# Designing a helical minibinder against a Bacillota rhodanese domain-containing protein

The site on this rhodanese domain-containing protein from Bacillota posed a problem of mixed chemistry. Its largely helical surface interspersed leucines with threonines, serines and lysines, so a binder had to cover nonpolar patches without stranding the polar groups between them. All structures and binding outcomes described here were computed, not measured.

Target: MNDKKIELLTTYLSLYIDHHTVLADMQNATGKYVVLDVRNAPAQVKKDQIKGAIAMPAKDLATRIGELDPAKTYVVYDWTGGTTLGKTALLVLLSAGFEAYELAGALEGWKGMQLPVETLAD

Starting binder: SWRLTPRQRRVVERVENSGLFSDKALLALYIVIGELERSPDPEEAQETMEMLADALEGLLDAAQ

The two are predicted to dock like this:
């Protein structure tokens, strides 16, 4: 019986939010989700971001946590879904009591589905 | 390879014992620790975990 593995996997999957949910919020202008770009790289390296995302480098998040609205749900993303940085940012948010998720597929998945991005100024 | 320092272990134990952190937060913590232990750059892993320990300790201290 794999009940413990099922429970762990269920909790693991609950750390993520899919692109469809985030995109629907954007398209309907519901304003429930705030997307944070937690890549530590400067704009000239990042080049672009998810449309409407707020630049919040993971290294700065704990210091800047007071800027966040506790009534919002936060969605963090890194370059890809397999990096530590997205989980680090998620951990800080959850530890501070925020409702938060990591974006399933990260920036790579979002762009691979040709979803809206915006160019970053140097 | 990087491993938890004694200070970092004490902070993790405080987190675990505090009752203030959800199952999701604890799982995220253990995933990060595991990923850092597998990091090809142990100095960067050490810096990352030290930053997290500072943040977690700050949250624990504020709750007292």
């Amino acid at each position: 019986m794999n009940d413990k593995k099922i429970e762990l996997l269920t909790t693991y999957l609950s750390l993520y939010i899919d692109h469809h949910t985030v995109l629907a919020d954007m398209q309907n202008a519901t304003g429930k989700y705030v997307v944070l770009d937690v890549r530590n790289a400067p704009a000239q390296v990042k080049k672009d971001q998810i449309k409407g995302a707020i630049a919040m480098p993971a290294k700065d998040l704990a210091t800047r946590i007071g800027e966040l609205d506790p009534a919002k749900t936060y969605v963090v993303y890194d370059w890809t879904g397999g990096t530590t940085l997205g989980k680090t940012a998620l951990l800080v948010l959850l530890s501070a009591g925020f409702e938060a998720y990591e974006l399933a597929g990260a920036l790579e998945g979002w762009k691979g589905m040709q979803l809206p991005v915006e160019t970053l100024a140097d | 390879s990087w491993r938890l320092t004694p200070r970092q272990r004490r902070v993790v134990e405080r987190v675990e014992n505090s009752g203030l952190f959800s199952d999701k937060a604890l799982l995220a913590l253990y995933i990060v620790i595991g990923e850092l232990e597998r990091s090809p750059d142990p100095e960067e892993a050490q810096e990352t975990m030290e930053m997290l320990a500072d943040a977690l300790e700050g949250l624990l201290d504020a709750a007292q």

The 64-residue binder met the site mainly through helices 2 and 3. A script chose the replacements, and each step was made on, and compared with, the best design so far.

## Helices 2 and 3 along the target's T84–A96 stretch

Step 1 combined E35P and L52F. Binder E35 had hydrogen-bonded to target T84, and L52 had packed against target T88 and L91. The variant was a poorer predicted binder and could not be placed reliably. Proline cannot make that side-chain bond and disrupts helices, while phenylalanine may have been too bulky; either could have been responsible.

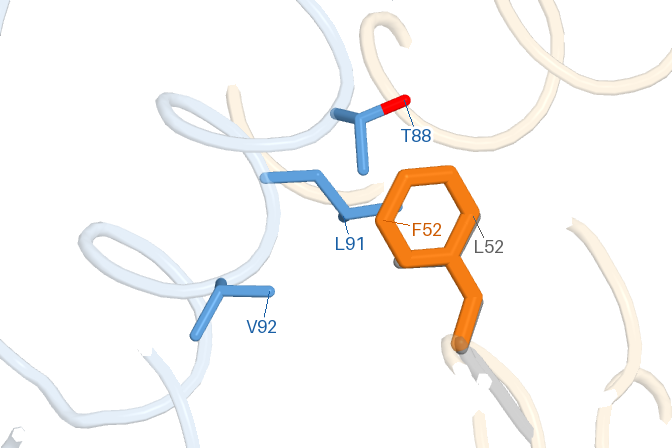
L52F near target T88, L91 and V92, overlaid on the earlier design's pose, with the old side chain gray, the new one orange and target residues blue. These views use one predicted model apiece and draw its polar contacts as dashes; the text goes by what most predictions agree on, which may be fewer bonds.

Step 2 paired V32Q, at a valine resting on target T84 and K87, with E35S, at the hydrogen-bond partner of T84. Computed binding went down, and no dependable pose emerged. Glutamine made a nonpolar contact polar, and serine gave up both reach and charge, but their effects were not separated.

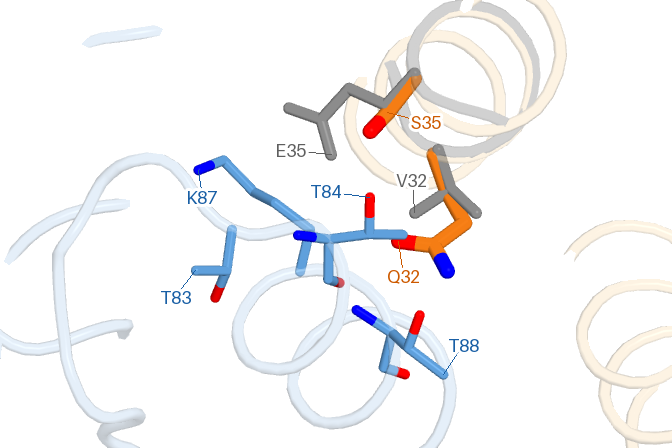
V32Q and E35S near target T83, T84, K87 and T88, overlaid on the earlier design's pose.

## The start of helix 2

Step 3 made K24L alone. The binder's lysine had hydrogen-bonded to the backbone of target S14 and lain against S14, L15 and L94. The variant was predicted to bind more weakly, with its position uncertain. Leucine is nonpolar like the lysine stem but has no amino group, which suggested that the polar tip mattered.

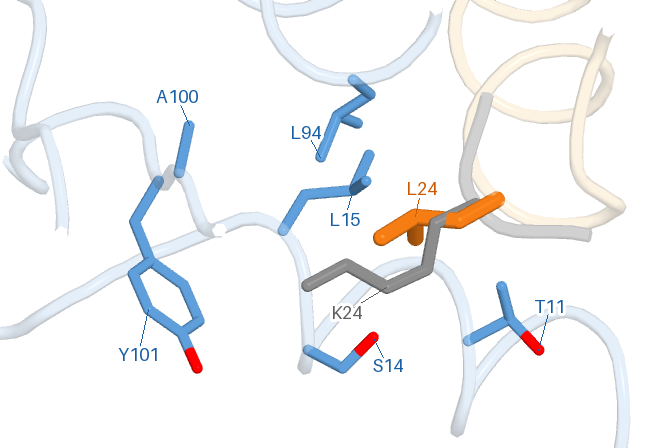
K24L with target T11, S14, L15, L94, A100 and Y101.

## Around target T84 and the helix 3 contacts

Step 4 joined V32Q and E35S, both at residues touching target T84, to L59M, at a leucine lying on target S95 and A96. The predicted effect was negative, and the complex had no well-defined arrangement. The first two replacements had already fared poorly together, so this said little about methionine.

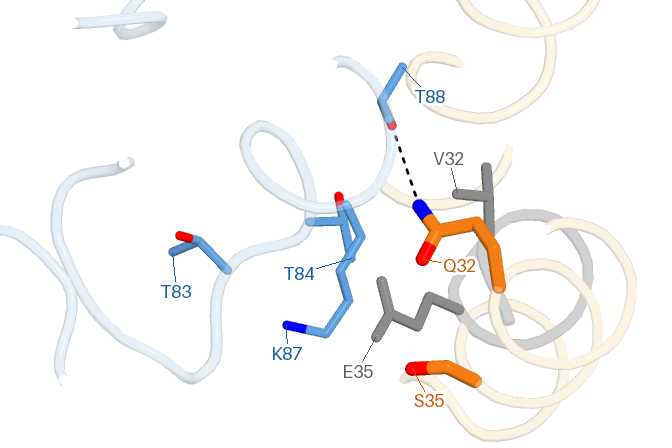
V32Q and E35S with target T83, T84, K87 and T88.

Step 5 introduced E35R, reversing the charge of the residue bonded to target T84. Computed binding fell, leaving no trustworthy pose. Arginine cannot stand in for a carboxylate as a hydrogen-bond acceptor, and nearby target K87 may have repelled it.

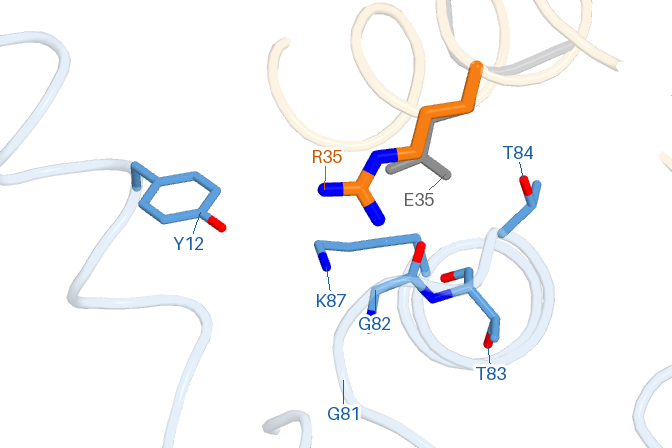
E35R near target Y12, G81, G82, T83, T84 and K87, overlaid on the earlier design's pose.

Step 6 applied M51K and L52F to helix 3, where M51 had touched target K59 and L52 had met T88 and L91. This was a poorer predicted binder, with no settled placement. Two facing lysines could have repelled each other, although crowding by phenylalanine was also plausible.

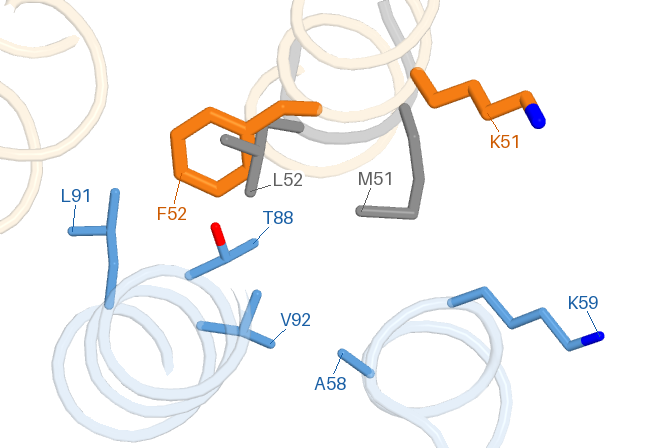
L52F and M51K with target A58, K59, T88, L91 and V92.

## The binder's leucine-rich face

Step 7 comprised L27M, L52F and L59F. Binder L27 had nestled among target L8, T11, Y12 and L15, with L52 on T88 and L91, and L59 on S95 and A96. The variant was predicted to bind more weakly, and its pose was unresolved. All the new side chains were hydrophobic, so shape was the likelier problem. L52F had recurred in poorer variants, but never alone.

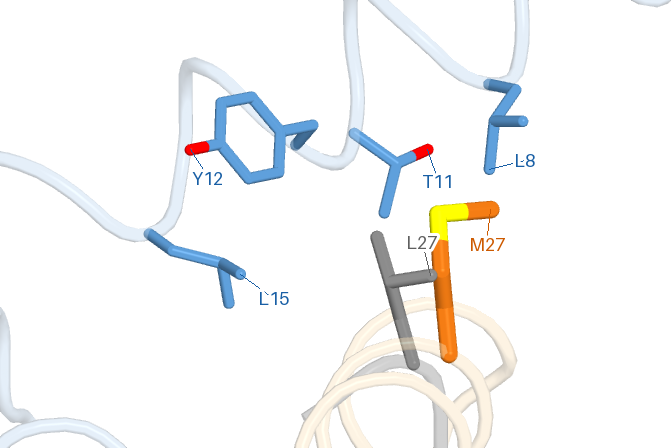
L27M near target L8, T11, Y12 and L15, overlaid on the earlier design's pose.

Step 8 made L29K and L56N. Binder L29 had packed against target L91, whereas L56 had only grazed S95. The predicted effect was negative, with no reliable docking. Polar side chains here may have spoiled the covering of L91 or the packing between the binder's own helices.

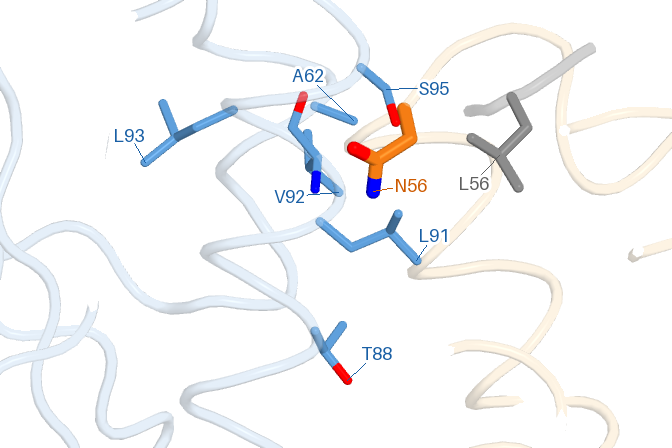
L56N near target A62, T88, L91, V92, L93 and S95, overlaid on the earlier design's pose.

## Both ends of helix 2 and the middle of helix 3

Step 9 combined D23P, at a residue that just brushed target T11, with E35D, at the glutamate bonded to T84. Computed binding went up, and this became the best design so far. P23 remained peripheral, D35 only skimmed target G82 and T84, and binder K24 gained a hydrogen bond to the backbone of target A100. Proline may have steadied the start of helix 2 while aspartate preserved the negative charge, but neither could be credited alone.

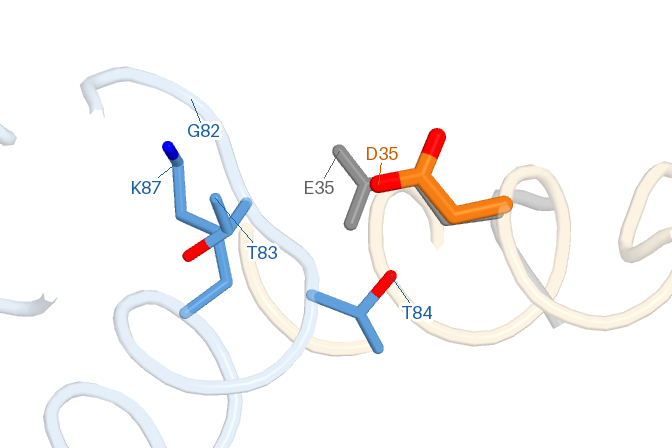
E35D with target G82, T83, T84 and K87.

Step 10 brought together L27S, L52V and A55F. Binder L27 had contacted target L8, T11 and Y12, L52 had rested on L91, and A55 had scarcely reached A62 and V92. The result was a much better predicted binder, and all three replacements were carried forward.

F55 now packed against A62 and V92, V52 still met L91, and S27 made only faint contact with T11 and L15. Elsewhere, binder V32 reached L91 and D35 settled against T84 with a hydrogen bond, while M51 left target K59 and L59 left A96. The aromatic ring plausibly filled space that alanine had left empty, perhaps accommodated by the smaller valine.

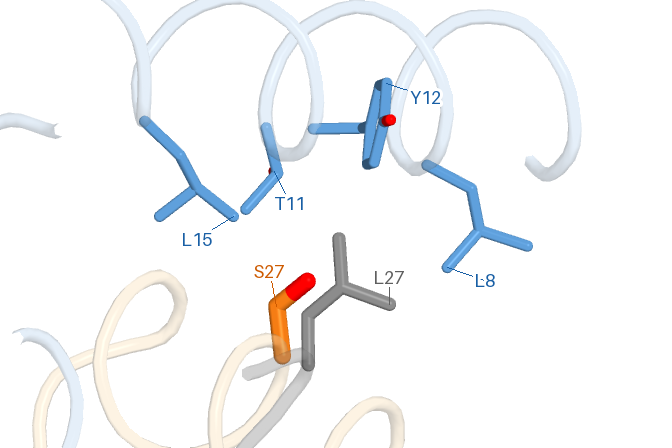
L27S with target L8, T11, Y12 and L15.

## Helix 2 between target S14 and T84

Step 11 made K24G and D35S. Binder K24 had bonded to the backbones of target S14 and A100 and lain along L15 and L94; D35 had bonded to T84. Computed binding dropped sharply, and no credible pose remained. Polar anchors at both ends of the helix had been altered at once, and glycine may also have loosened the helix.

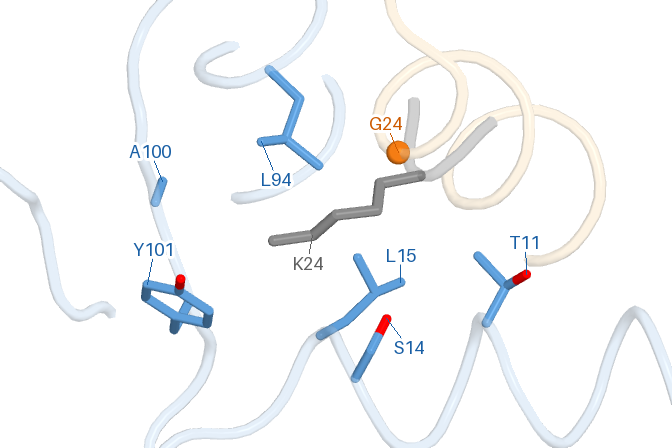
K24G with target T11, S14, L15, L94, A100 and Y101.

Step 12 combined K24R, at that same lysine, with I31V and L36W. Binder I31 had packed on target Y12 and K87, and L36 on T84. The variant was predicted to bind far more weakly. R24 kept the backbone bonds, added a bond to S14 itself and reached target Y101, while V31 retained its partners. W36, however, had no stable contact, and binder V52 lost L91. The lost packing was a likelier cause than the arginine, though no replacement was isolated.

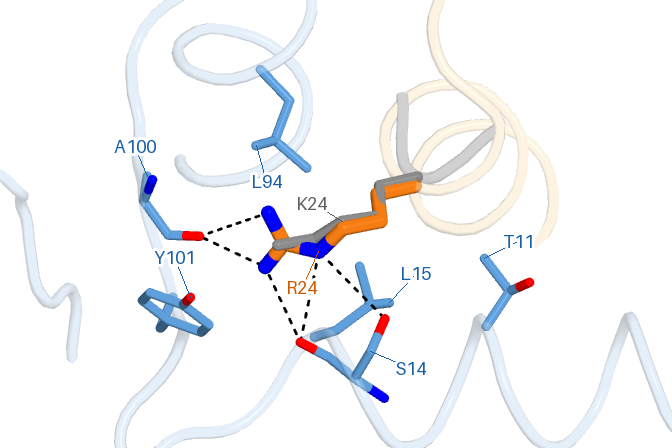
K24R with target T11, S14, L15, L94, A100 and Y101.

Step 13 made K24S, A28S and F55L. Besides the lysine bonded to target S14 and A100, these affected an alanine against target L91 and the ring on A62 and V92. The predicted effect was strongly negative, and the binder's placement was indeterminate. Shortening the lysine, putting a hydroxyl against L91 and shrinking the ring could each have contributed.

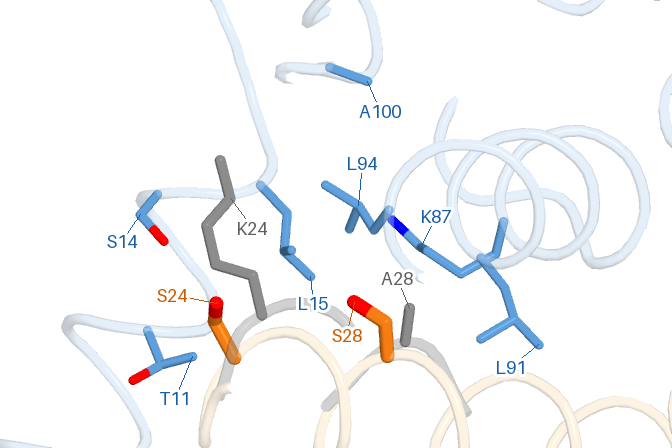
K24S and A28S near target T11, S14, L15, K87, L91, L94 and A100, overlaid on the earlier design's pose.

Step 14 introduced E37R at a binder position with no persistent target contact. This was a much poorer predicted binder. R37 likewise stayed clear of the target, but D35 lost its hydrogen bond to T84. The charge reversal may have acted indirectly; the contacts did not explain so large an effect.

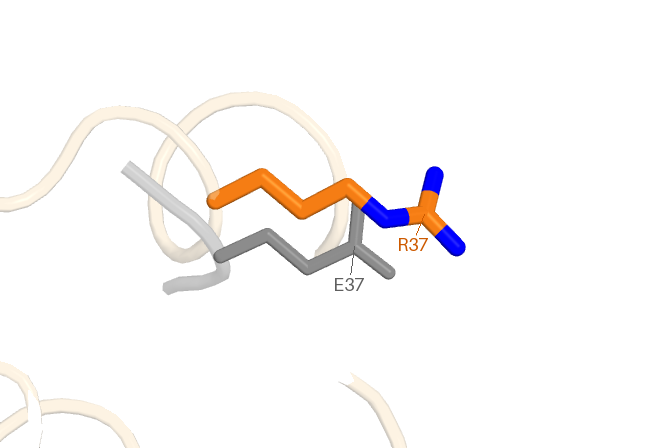
E37R, with no target residue close enough to be drawn.

## The patches at target Y12 and S95

Step 15 made S27L, at a serine that only lightly touched target T11 and L15. The variant was predicted to bind more tightly and became the best design so far. The restored leucine packed among target L8, T11, Y12 and L15, probably burying surface that serine had left exposed. This implied that the gain in step 10 had come from L52V, A55F or both, in spite of L27S.

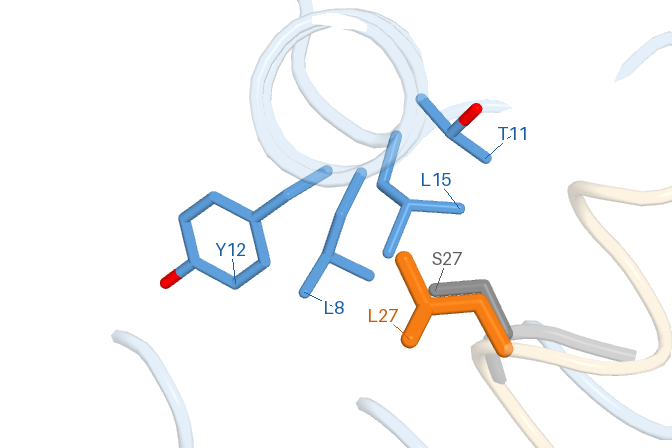
S27L with target L8, T11, Y12 and L15.

Step 16 made L59M, at the binder leucine resting on target S95. Computed binding went down. Methionine contacted A96 instead, and its flexible, unbranched chain may have fitted this spot less snugly.

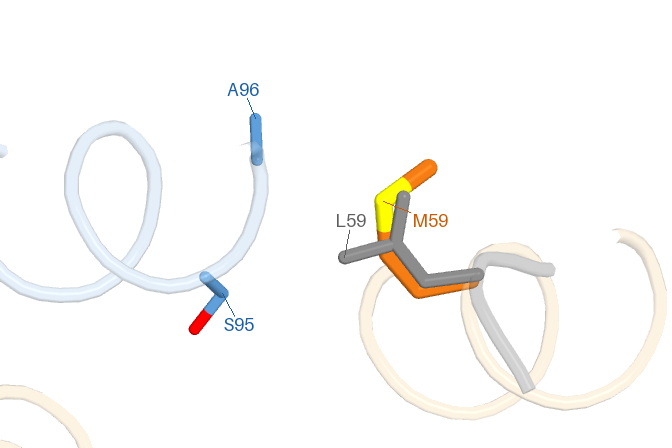
L59M with target S95 and A96.

## What the target favored

The best design overall came from step 15 and differed from the start by D23P, E35D, L52V and A55F. It was a far better predicted binder than the start, with a confidently modelled interface.

Final binder: SWRLTPRQRRVVERVENSGLFSPKALLALYIVIGDLERSPDPEEAQETMEMVADFLEGLLDAAQ

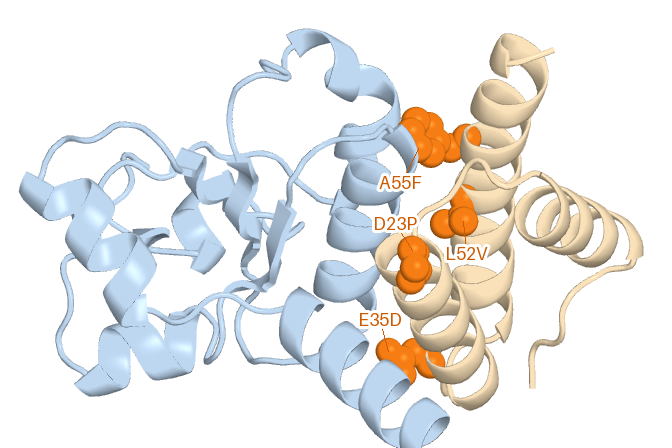
The final complex, with the target pale blue, the binder pale orange and side chains that differ from the start as orange spheres.

The predictions favored a well-fitted hydrophobic face. Binder L27 filled the target patch of L8, T11, Y12 and L15, and I31 lay on Y12 and K87. Binder A28, L29, V32 and V52 surrounded target L91, while F21 and L59 covered S95. Leucine was preferred over serine at position 27 and over methionine at 59. A small side chain at 52 with an aromatic one at 55, reaching target A62, I65 and V92, was favored as a pair.

At the edges, the predictions favored lysine at binder position 24, bonded to the target S14 backbone, and an acidic residue at 35 beside target T84. The final model lacked the K24–A100 and D35–T84 hydrogen bonds, so neither appeared essential. Replacements to avoid were leucine at 24 and arginine at 35 or 37. Less certainly, because they were tried only in combinations, the predictions also disfavored bulky rings at 36 or 52 and polar side chains facing target L91.